# Side-chain replacements in a nanobody against coiled-coil-helix-coiled-coil-helix domain-containing protein 7

The target was coiled-coil-helix-coiled-coil-helix domain-containing protein 7 from Neoptera.

Target sequence: MAKLSNPNAARLNPCLKEQEQSYECLNKNGFDHEKCEKYFDNYNTCKKFWGQVSRNRRSKGIQPYLPDVEEREKIKAEYFKNVMDN

Starting nanobody, numbered sequentially along the chain: QVQLVESGGRLVQTGGSLRLSCAASGDTSNVDVTGWFRQAPGKEREFVAAIENLAGSAYYADSVAGRFTISRDNAKNTVALQMNSLKPEDTAIYYCAADARTSGGSYRVYWGQGTQVTVSS

This is the structural model for those sequences.
Amino acid sequence: MAKLSNPNAARLNPCLKEQEQSYECLNKNGFDHEKCEKYFDNYNTCKKFWGQVSRNRRSKGIQPYLPDVEEREKIKAEYFKNVMDN
Amino acid sequence: QVQLVESGGRLVQTGGSLRLSCAASGDTSNVDVTGWFRQAPGKEREFVAAIENLAGSAYYADSVAGRFTISRDNAKNTVALQMNSLKPEDTAIYYCAADARTSGGSYRVYWGQGTQVTVSS
């Protein structure tokens, strides 16, 4: 936990919380992968989301391709606003 | 199917605080995001805040950042909106919304009936 809370880790990994939750589930359940599938799915969904954001920014020439931590919060807020308003 | 029921809306004075609650029932295991929207008379519905079910990460509209806090109560399967430093412009019907995966793999948004918040000068 302390190692994964390193500020550089959060800057480089937009899915750090989701990754940590997956490891926490495995540690608590004796590495029973079946019990932790929803956490793996959530982590994979997070990676897919930021992968898509990065690819879109690259196609538009917007650097950095992976947004800074503060900008990520705004991007997610706009995404949820748009998804929930249909 | 997901059912959402908001509660806690009432009349409060400017500068006051209020806590809204959204109770979710039904097929809640597939809810990925729960959020709050608000609508004042004659205006379009606007985003207020959202929280991710598993990660617990919270996101806010600029107009409420620093004043409102969204949180999730794991024990009661509820989402709360703590509203501090209320202003007359926060007056609106507040709606809880949930974005959930369907059995077909697509997403559907479920809405509550709304709860009225009125902030008087």
């Amino acid at each position: 936990m302390a190692k994964l809370s390193n500020p550089n880790a959060a800057r480089l990994n937009p899915c750090l919380k989701e990754q940590e939750q997956s490891y926490e589930c495995l540690n608590k359940n004796g590495f029973d992968h079946e019990k932790c599938e929803k956490y793996f799915d959530n982590y994979n969904t997070c990676k897919k989301f930021w992968g898509q954001v990065s690819r879109n920014r690259r196609s538009k020439g917007i650097q950095p391709y992976l947004p800074d931590v503060e900008e990520r919060e705004k991007i997610k807020a706009e995404y949820f606003k748009n998804v929930m308003d249909n | 199917q997901v059912q959402l029921v908001e509660s806690g809306g009432r009349l409060v004075q400017t500068g006051g605080s209020l806590r809204l609650s959204c109770a979710a029932s039904g097929d809640t295991s597939n809810v990925d995001v729960t959020g709050w929207f608000r609508q004042a008379p004659g205006k379009e519905r606007e985003f207020v805040a959202a929280i991710e079910n598993l990660a617990g990460s919270a996101y806010y509209a600029d107009s409420v950042a620093g004043r409102f806090t969204i949180s999730r109560d794991n024990a009661k399967n509820t989402v709360a909106l703590q509203m501090n430093s209320l202003k007359p412009e926060d007056t609106a019907i507040y709606y809880c919304a949930a974005d959930a995966r369907t059995s077909g793999g697509s997403y559907r948004v479920y809405w509550g009936q709304g709860t009225q918040v009125t902030v008087s000068s």

All structures and changes in binding described here were predicted by computation, and none was measured.

## CDR2 beside the target's K17 and E18

The first step combined A55F and S57N in the binder's CDR2 and ranked far below the starting design, the initial incumbent. A55 had rested against the target's E18, while S57 had grazed its K17. The variant could not be placed reliably on the target, so its contacts were unknown. A phenyl ring may have been too bulky here, but the two replacements were not separated.

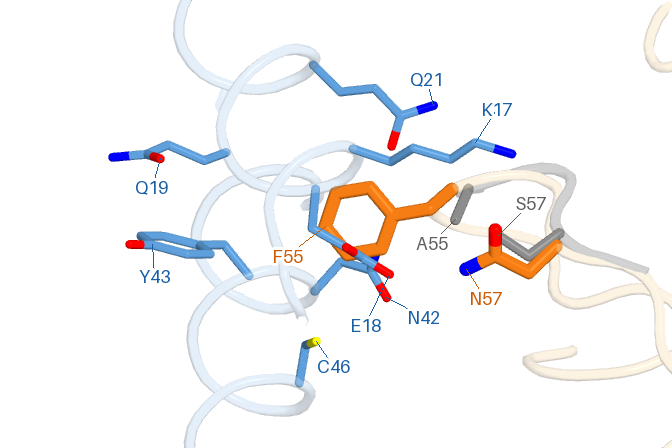
A55F and S57N laid onto the earlier design's pose near target K17, E18, Q21 and N42, with old side chains gray, new ones orange and target residues blue. Here and below, any dashes link polar atoms that lie close in one sampled model; the text counts only contacts that most of the models share.

S57Y, made alone, was predicted to impair binding severely. A large aromatic side chain replaced the small serine beside the target's K17, and again no dependable complex emerged. This edge of the loop may have had little room to spare.

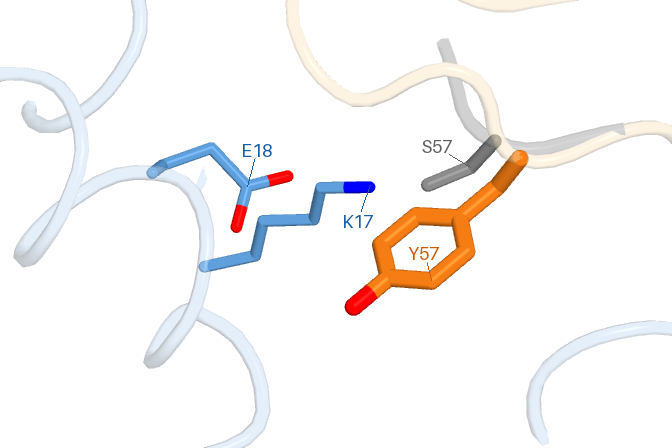
S57Y with target K17 and E18.

The next step paired A55T with T102L in CDR3; it ranked higher and became the incumbent. Where alanine had met only the target's E18, threonine lay against both K17 and E18. A small polar side chain plausibly suited these charged neighbors while adding contact surface. Position 102 made no consistent contact as either residue, which pointed to A55T as the likelier contributor without proving it.

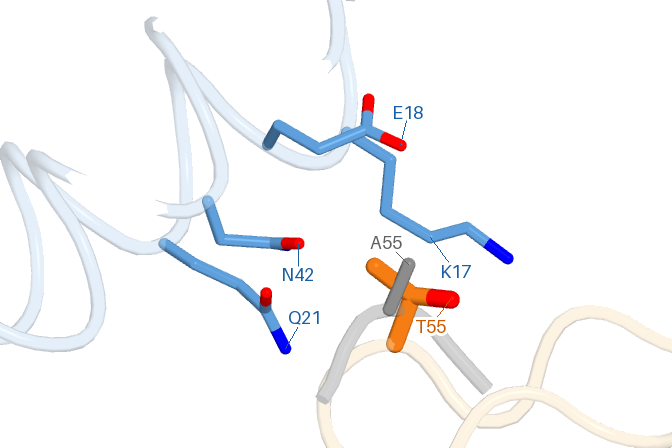
A55T with target K17, E18, Q21 and N42.

## CDR3 and CDR1 around the target's M84

D99L, in CDR3, was predicted to improve binding and was carried forward. Both the old and the new side chain lay against the target's M84, so the difference was probably chemical. Holding a charged carboxylate against methionine tends to cost hydration energy, whereas leucine offers a nonpolar partner of similar size.

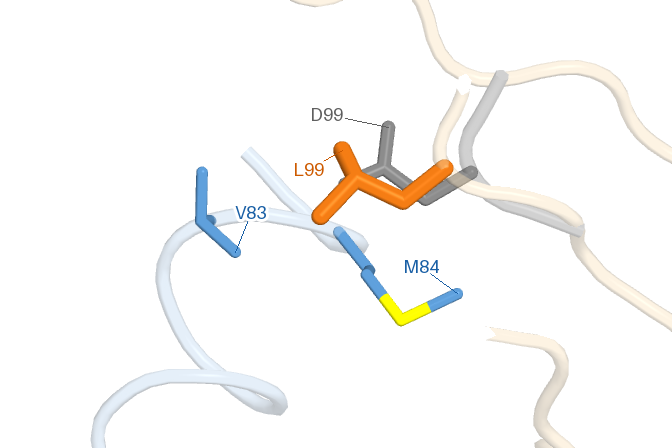
D99L with target V83 and M84.

T34V, in CDR1, was predicted to be harmless but no real gain, and the incumbent stayed. Threonine had made no lasting contact, and the similarly shaped valine only brushed the target's M84, apparently too lightly to matter.

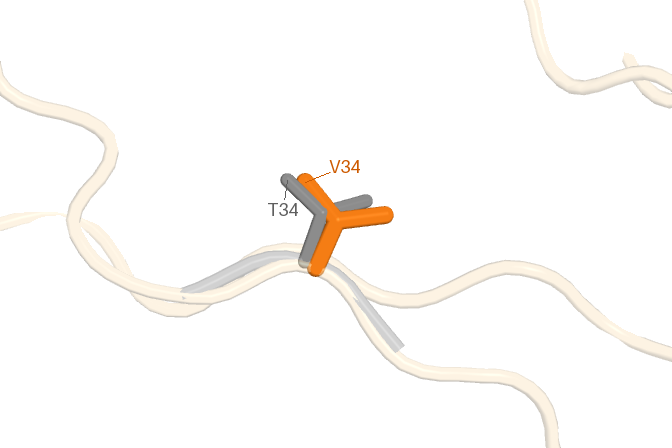
T34V, with no target residue near enough to be drawn.

## The CDR2 face and flanking CDR3 positions

Together, A50S and L54S ranked far lower. The binder's L54 had nestled among the target's K38, Y39 and N42, with a backbone hydrogen bond to Q21. In the variant the nanobody sat differently, and S54 merely skimmed the target's K17. Position 50 still met the target's F80, so loss of the leucine seemed the more probable cause, although a new hydroxyl beside that ring could also have been costly.

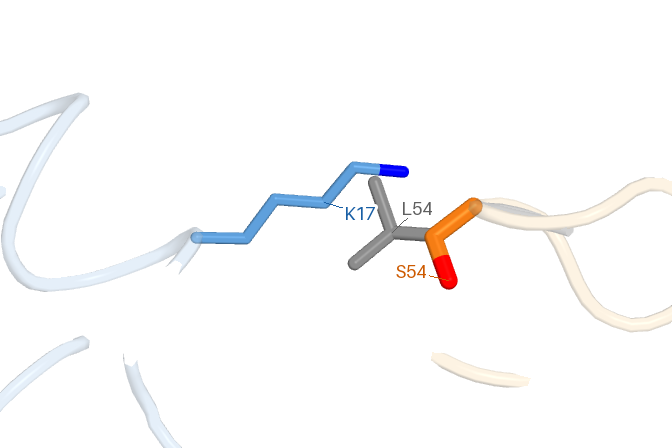
L54S with target K17, the old binder laid onto the new pose.

A step joining Y59V in CDR2 with V109Y in CDR3 was predicted to be very harmful. The binder's Y59 had stretched across the target's E73, K76, A77 and F80, and V109 had touched its M84. The variant yielded no trustworthy pose. Valine could hardly cover the tyrosine's surface, but crowding at position 109 was also possible.

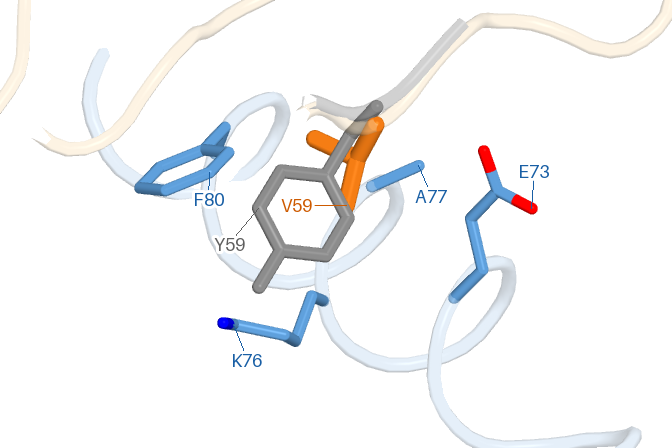
Y59V with target E73, K76, A77 and F80.

L54N with Y107S ranked lower. Asparagine preserved the backbone hydrogen bond to the target's Q21 but gave up the leucine's contacts with K38, Y39 and N42. In CDR3, serine lost the tyrosine's faint contact with the target's T45. The pattern suggested that position 54 contributed through its nonpolar side chain as well as its backbone.

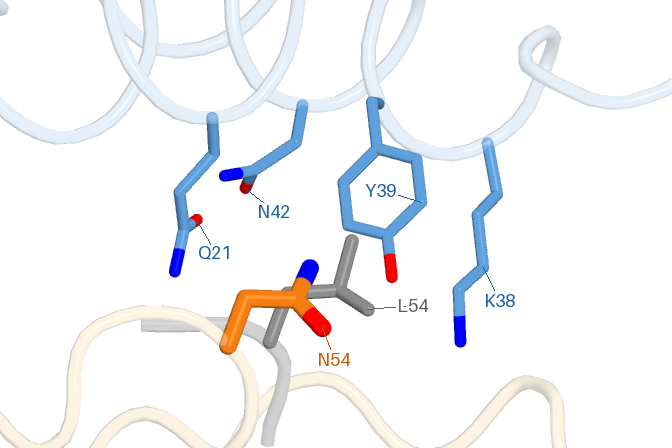
L54N with target Q21, K38, Y39 and N42.

## CDR1 position 33 and the target's F80

The pair V33F and R101N was predicted to impair binding greatly. In the incumbent, the binder's V33 fitted against the target's F80 and M84, while R101 in CDR3 had no regular partner on the target. No reliable arrangement was found for the variant. A ring may have overfilled the valine's space, though an indirect effect of R101N could not be excluded.

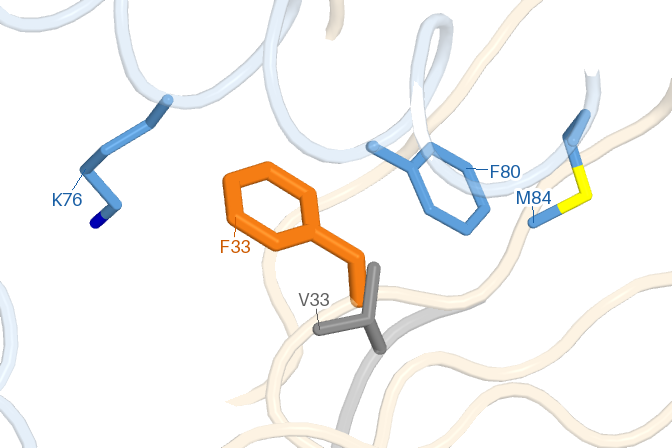
V33F with target K76, F80 and M84.

Combining V33L with L99Y also ranked far below the incumbent. L33 kept the target's F80 but lost M84, and Y99 reached V83 in addition to M84. Elsewhere, the binder's framework residue F37 parted from the target's D85. Enlarging two residues that shared the same methionine may have disturbed a close fit.

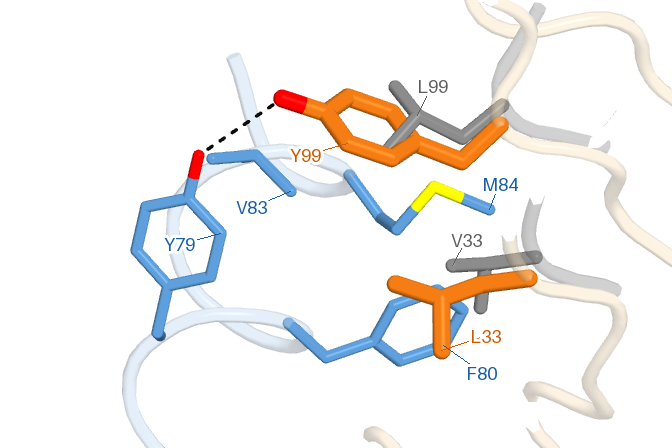
L99Y and V33L with target Y79, F80, V83 and M84.

## The CDR2 tip and the base of CDR3

On its own, L54F was predicted to be strongly harmful. Phenylalanine retained the backbone hydrogen bond to the target's Q21 and, like leucine, lay against K38, Y39 and N42. The contacts therefore did not explain the result. One possibility was that the site suited a branched aliphatic side chain better than a rigid, flat ring.

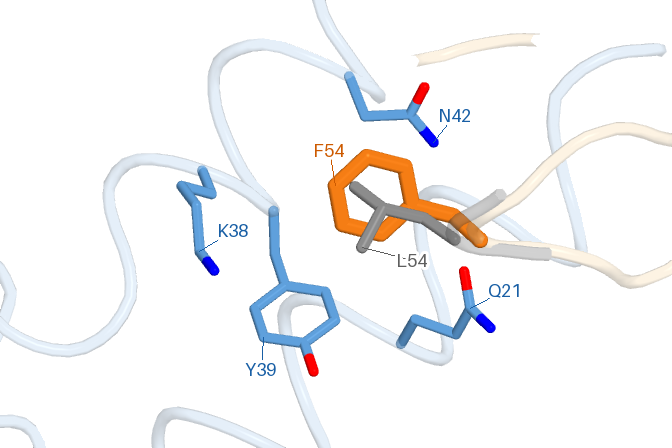
L54F with target Q21, K38, Y39 and N42.

A97R, at the base of CDR3, ranked about level with the incumbent and was not retained. Alanine had only just reached the target's M84, whereas arginine formed a hydrogen bond to the backbone of its F80. However, the binder's F37 lost the target's D85, R45 lost its salt bridge to that aspartate, and L99 lost M84. The gain and the losses may have roughly cancelled.

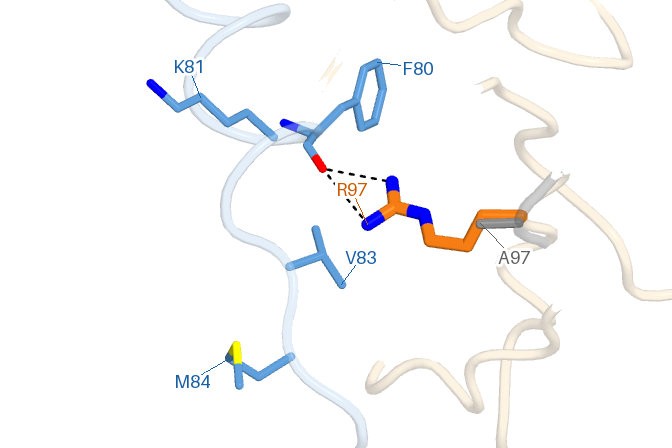
A97R with target F80, K81, V83 and M84.

## Position 59 and the target's helix from E73 to F80

Y59S and Y107W were jointly predicted to impair binding markedly. The nanobody adopted another pose, in which S59 had left the target's E73, K76, A77 and F80 and made only glancing contact with K81. Position 107, previously just touching the target's T45, now set a tryptophan against F49, I75, K76 and Y79. That new patch apparently did not compensate for the arrangement it displaced.

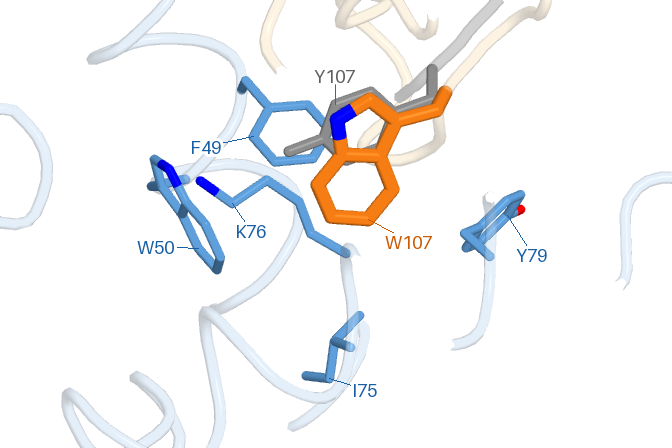
Y107W with target F49, W50, I75, K76 and Y79, the old binder laid onto the new pose.

The step bearing V33P and Y59L ranked much lower. It altered two binder residues that had shared the target's F80, with V33 also meeting M84 and Y59 spanning E73, K76 and A77. The resulting complex was too uncertain to interpret. Proline could have distorted CDR1, or leucine could have failed to replace the broad aromatic face.

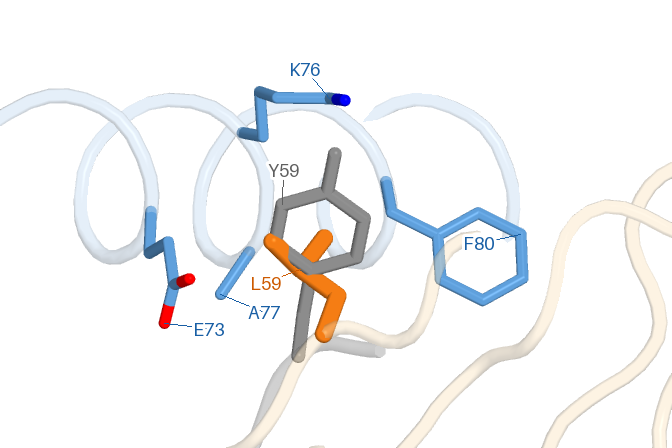
Y59L with target E73, K76, A77 and F80.

Y59F with L99F was predicted to be harmful. F59 kept the tyrosine's contacts with the target's E73, K76, A77 and F80, while position 99 moved from M84 to F80 and V83. The binder's R45 gained the target's M84, and Y107 gained Y79 and F80. In exchange, the binder's F37 and R45 both lost the target's D85, including the salt bridge, and F47 lost K81. This rearrangement hinted at excess bulk at position 99, although the missing hydroxyl at 59 may also have mattered.

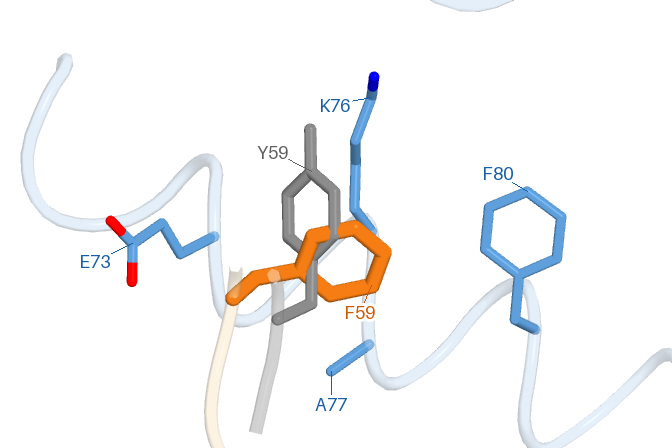
Y59F with target E73, K76, A77 and F80.

## CDR2 between the target's helices

E52M together with L54F ranked far lower. The binder's E52 had lain near the like-charged E18 of the target, but it had also formed a salt bridge with K76 and touched F80. In a changed pose, M52 met the target's E73 and A77, and F54 met K17 instead of Q21, K38, Y39 and N42. Because L54F alone had already been strongly unfavorable, the step said little about the glutamate's own value.

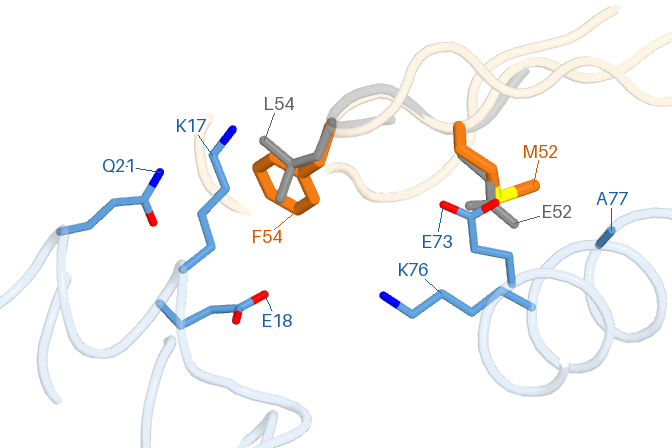
L54F and E52M with target K17, E18, Q21, E73, K76 and A77, the old binder laid onto the new pose.

## CDR3 beside the target's V83 and M84

Y107L and V109T were together predicted to be helpful, and the variant became the incumbent. Position 107 traded a light touch on the target's T45 for one on V83. Threonine at 109 preserved the valine's contact with the target's M84 and added a hydrogen bond to that residue's backbone. Gaining a polar interaction with little change of shape was an attractive explanation, but neither replacement was tested alone.

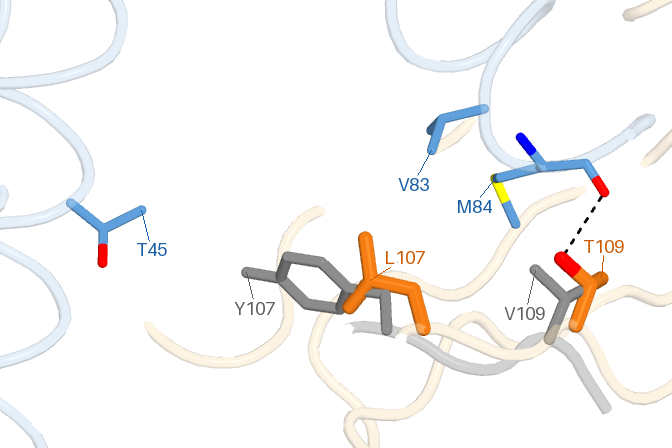
V109T and Y107L with target T45, V83 and M84.

## What the predictions favored

The best design carried A55T, D99L, T102L, Y107L and V109T. It ranked far above the start, and its interface was modelled with confidence.

Final nanobody: QVQLVESGGRLVQTGGSLRLSCAASGDTSNVDVTGWFRQAPGKEREFVAAIENLTGSAYYADSVAGRFTISRDNAKNTVALQMNSLKPEDTAIYYCAALARLSGGSLRTYWGQGTQVTVSS

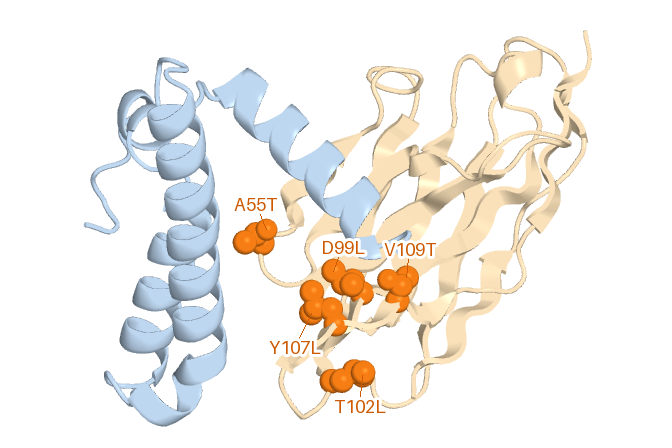
The whole final complex, with the target pale blue, the binder pale orange and side chains that differ from the start as orange spheres.

The predictions favored closely fitting, mostly nonpolar side chains around the target's F80 and M84: valine at binder position 33, alanine at 50, and leucine rather than aspartate at 99. Threonine at 109 combined this fit with a hydrogen bond to the target's backbone. Tyrosine at 59 covered the adjoining stretch of helix, and every variant without it ranked lower, though each carried a second replacement.

In the rest of CDR2, the predictions favored leucine at 54 against the target's K38, Y39 and N42, and small polar residues beside K17 and E18. There T55 touched both, and S57 formed a hydrogen bond to K17 in the final model. The binder's E52 and R45 made salt bridges to the target's K76 and D85, respectively, while framework residues F37, F47 and W111 lay along the target from A77 to D85. The separate contributions of these supporting contacts were not established.

The clearest things to avoid were phenylalanine at binder position 54 and tyrosine at 57. Paired replacements also argued, less directly, against aromatic rings at 33, 55, 99 and 109, and against small or polar residues at 54 and small ones at 59. Across the interface, the predictions favored matching side-chain shape and polarity over adding bulk.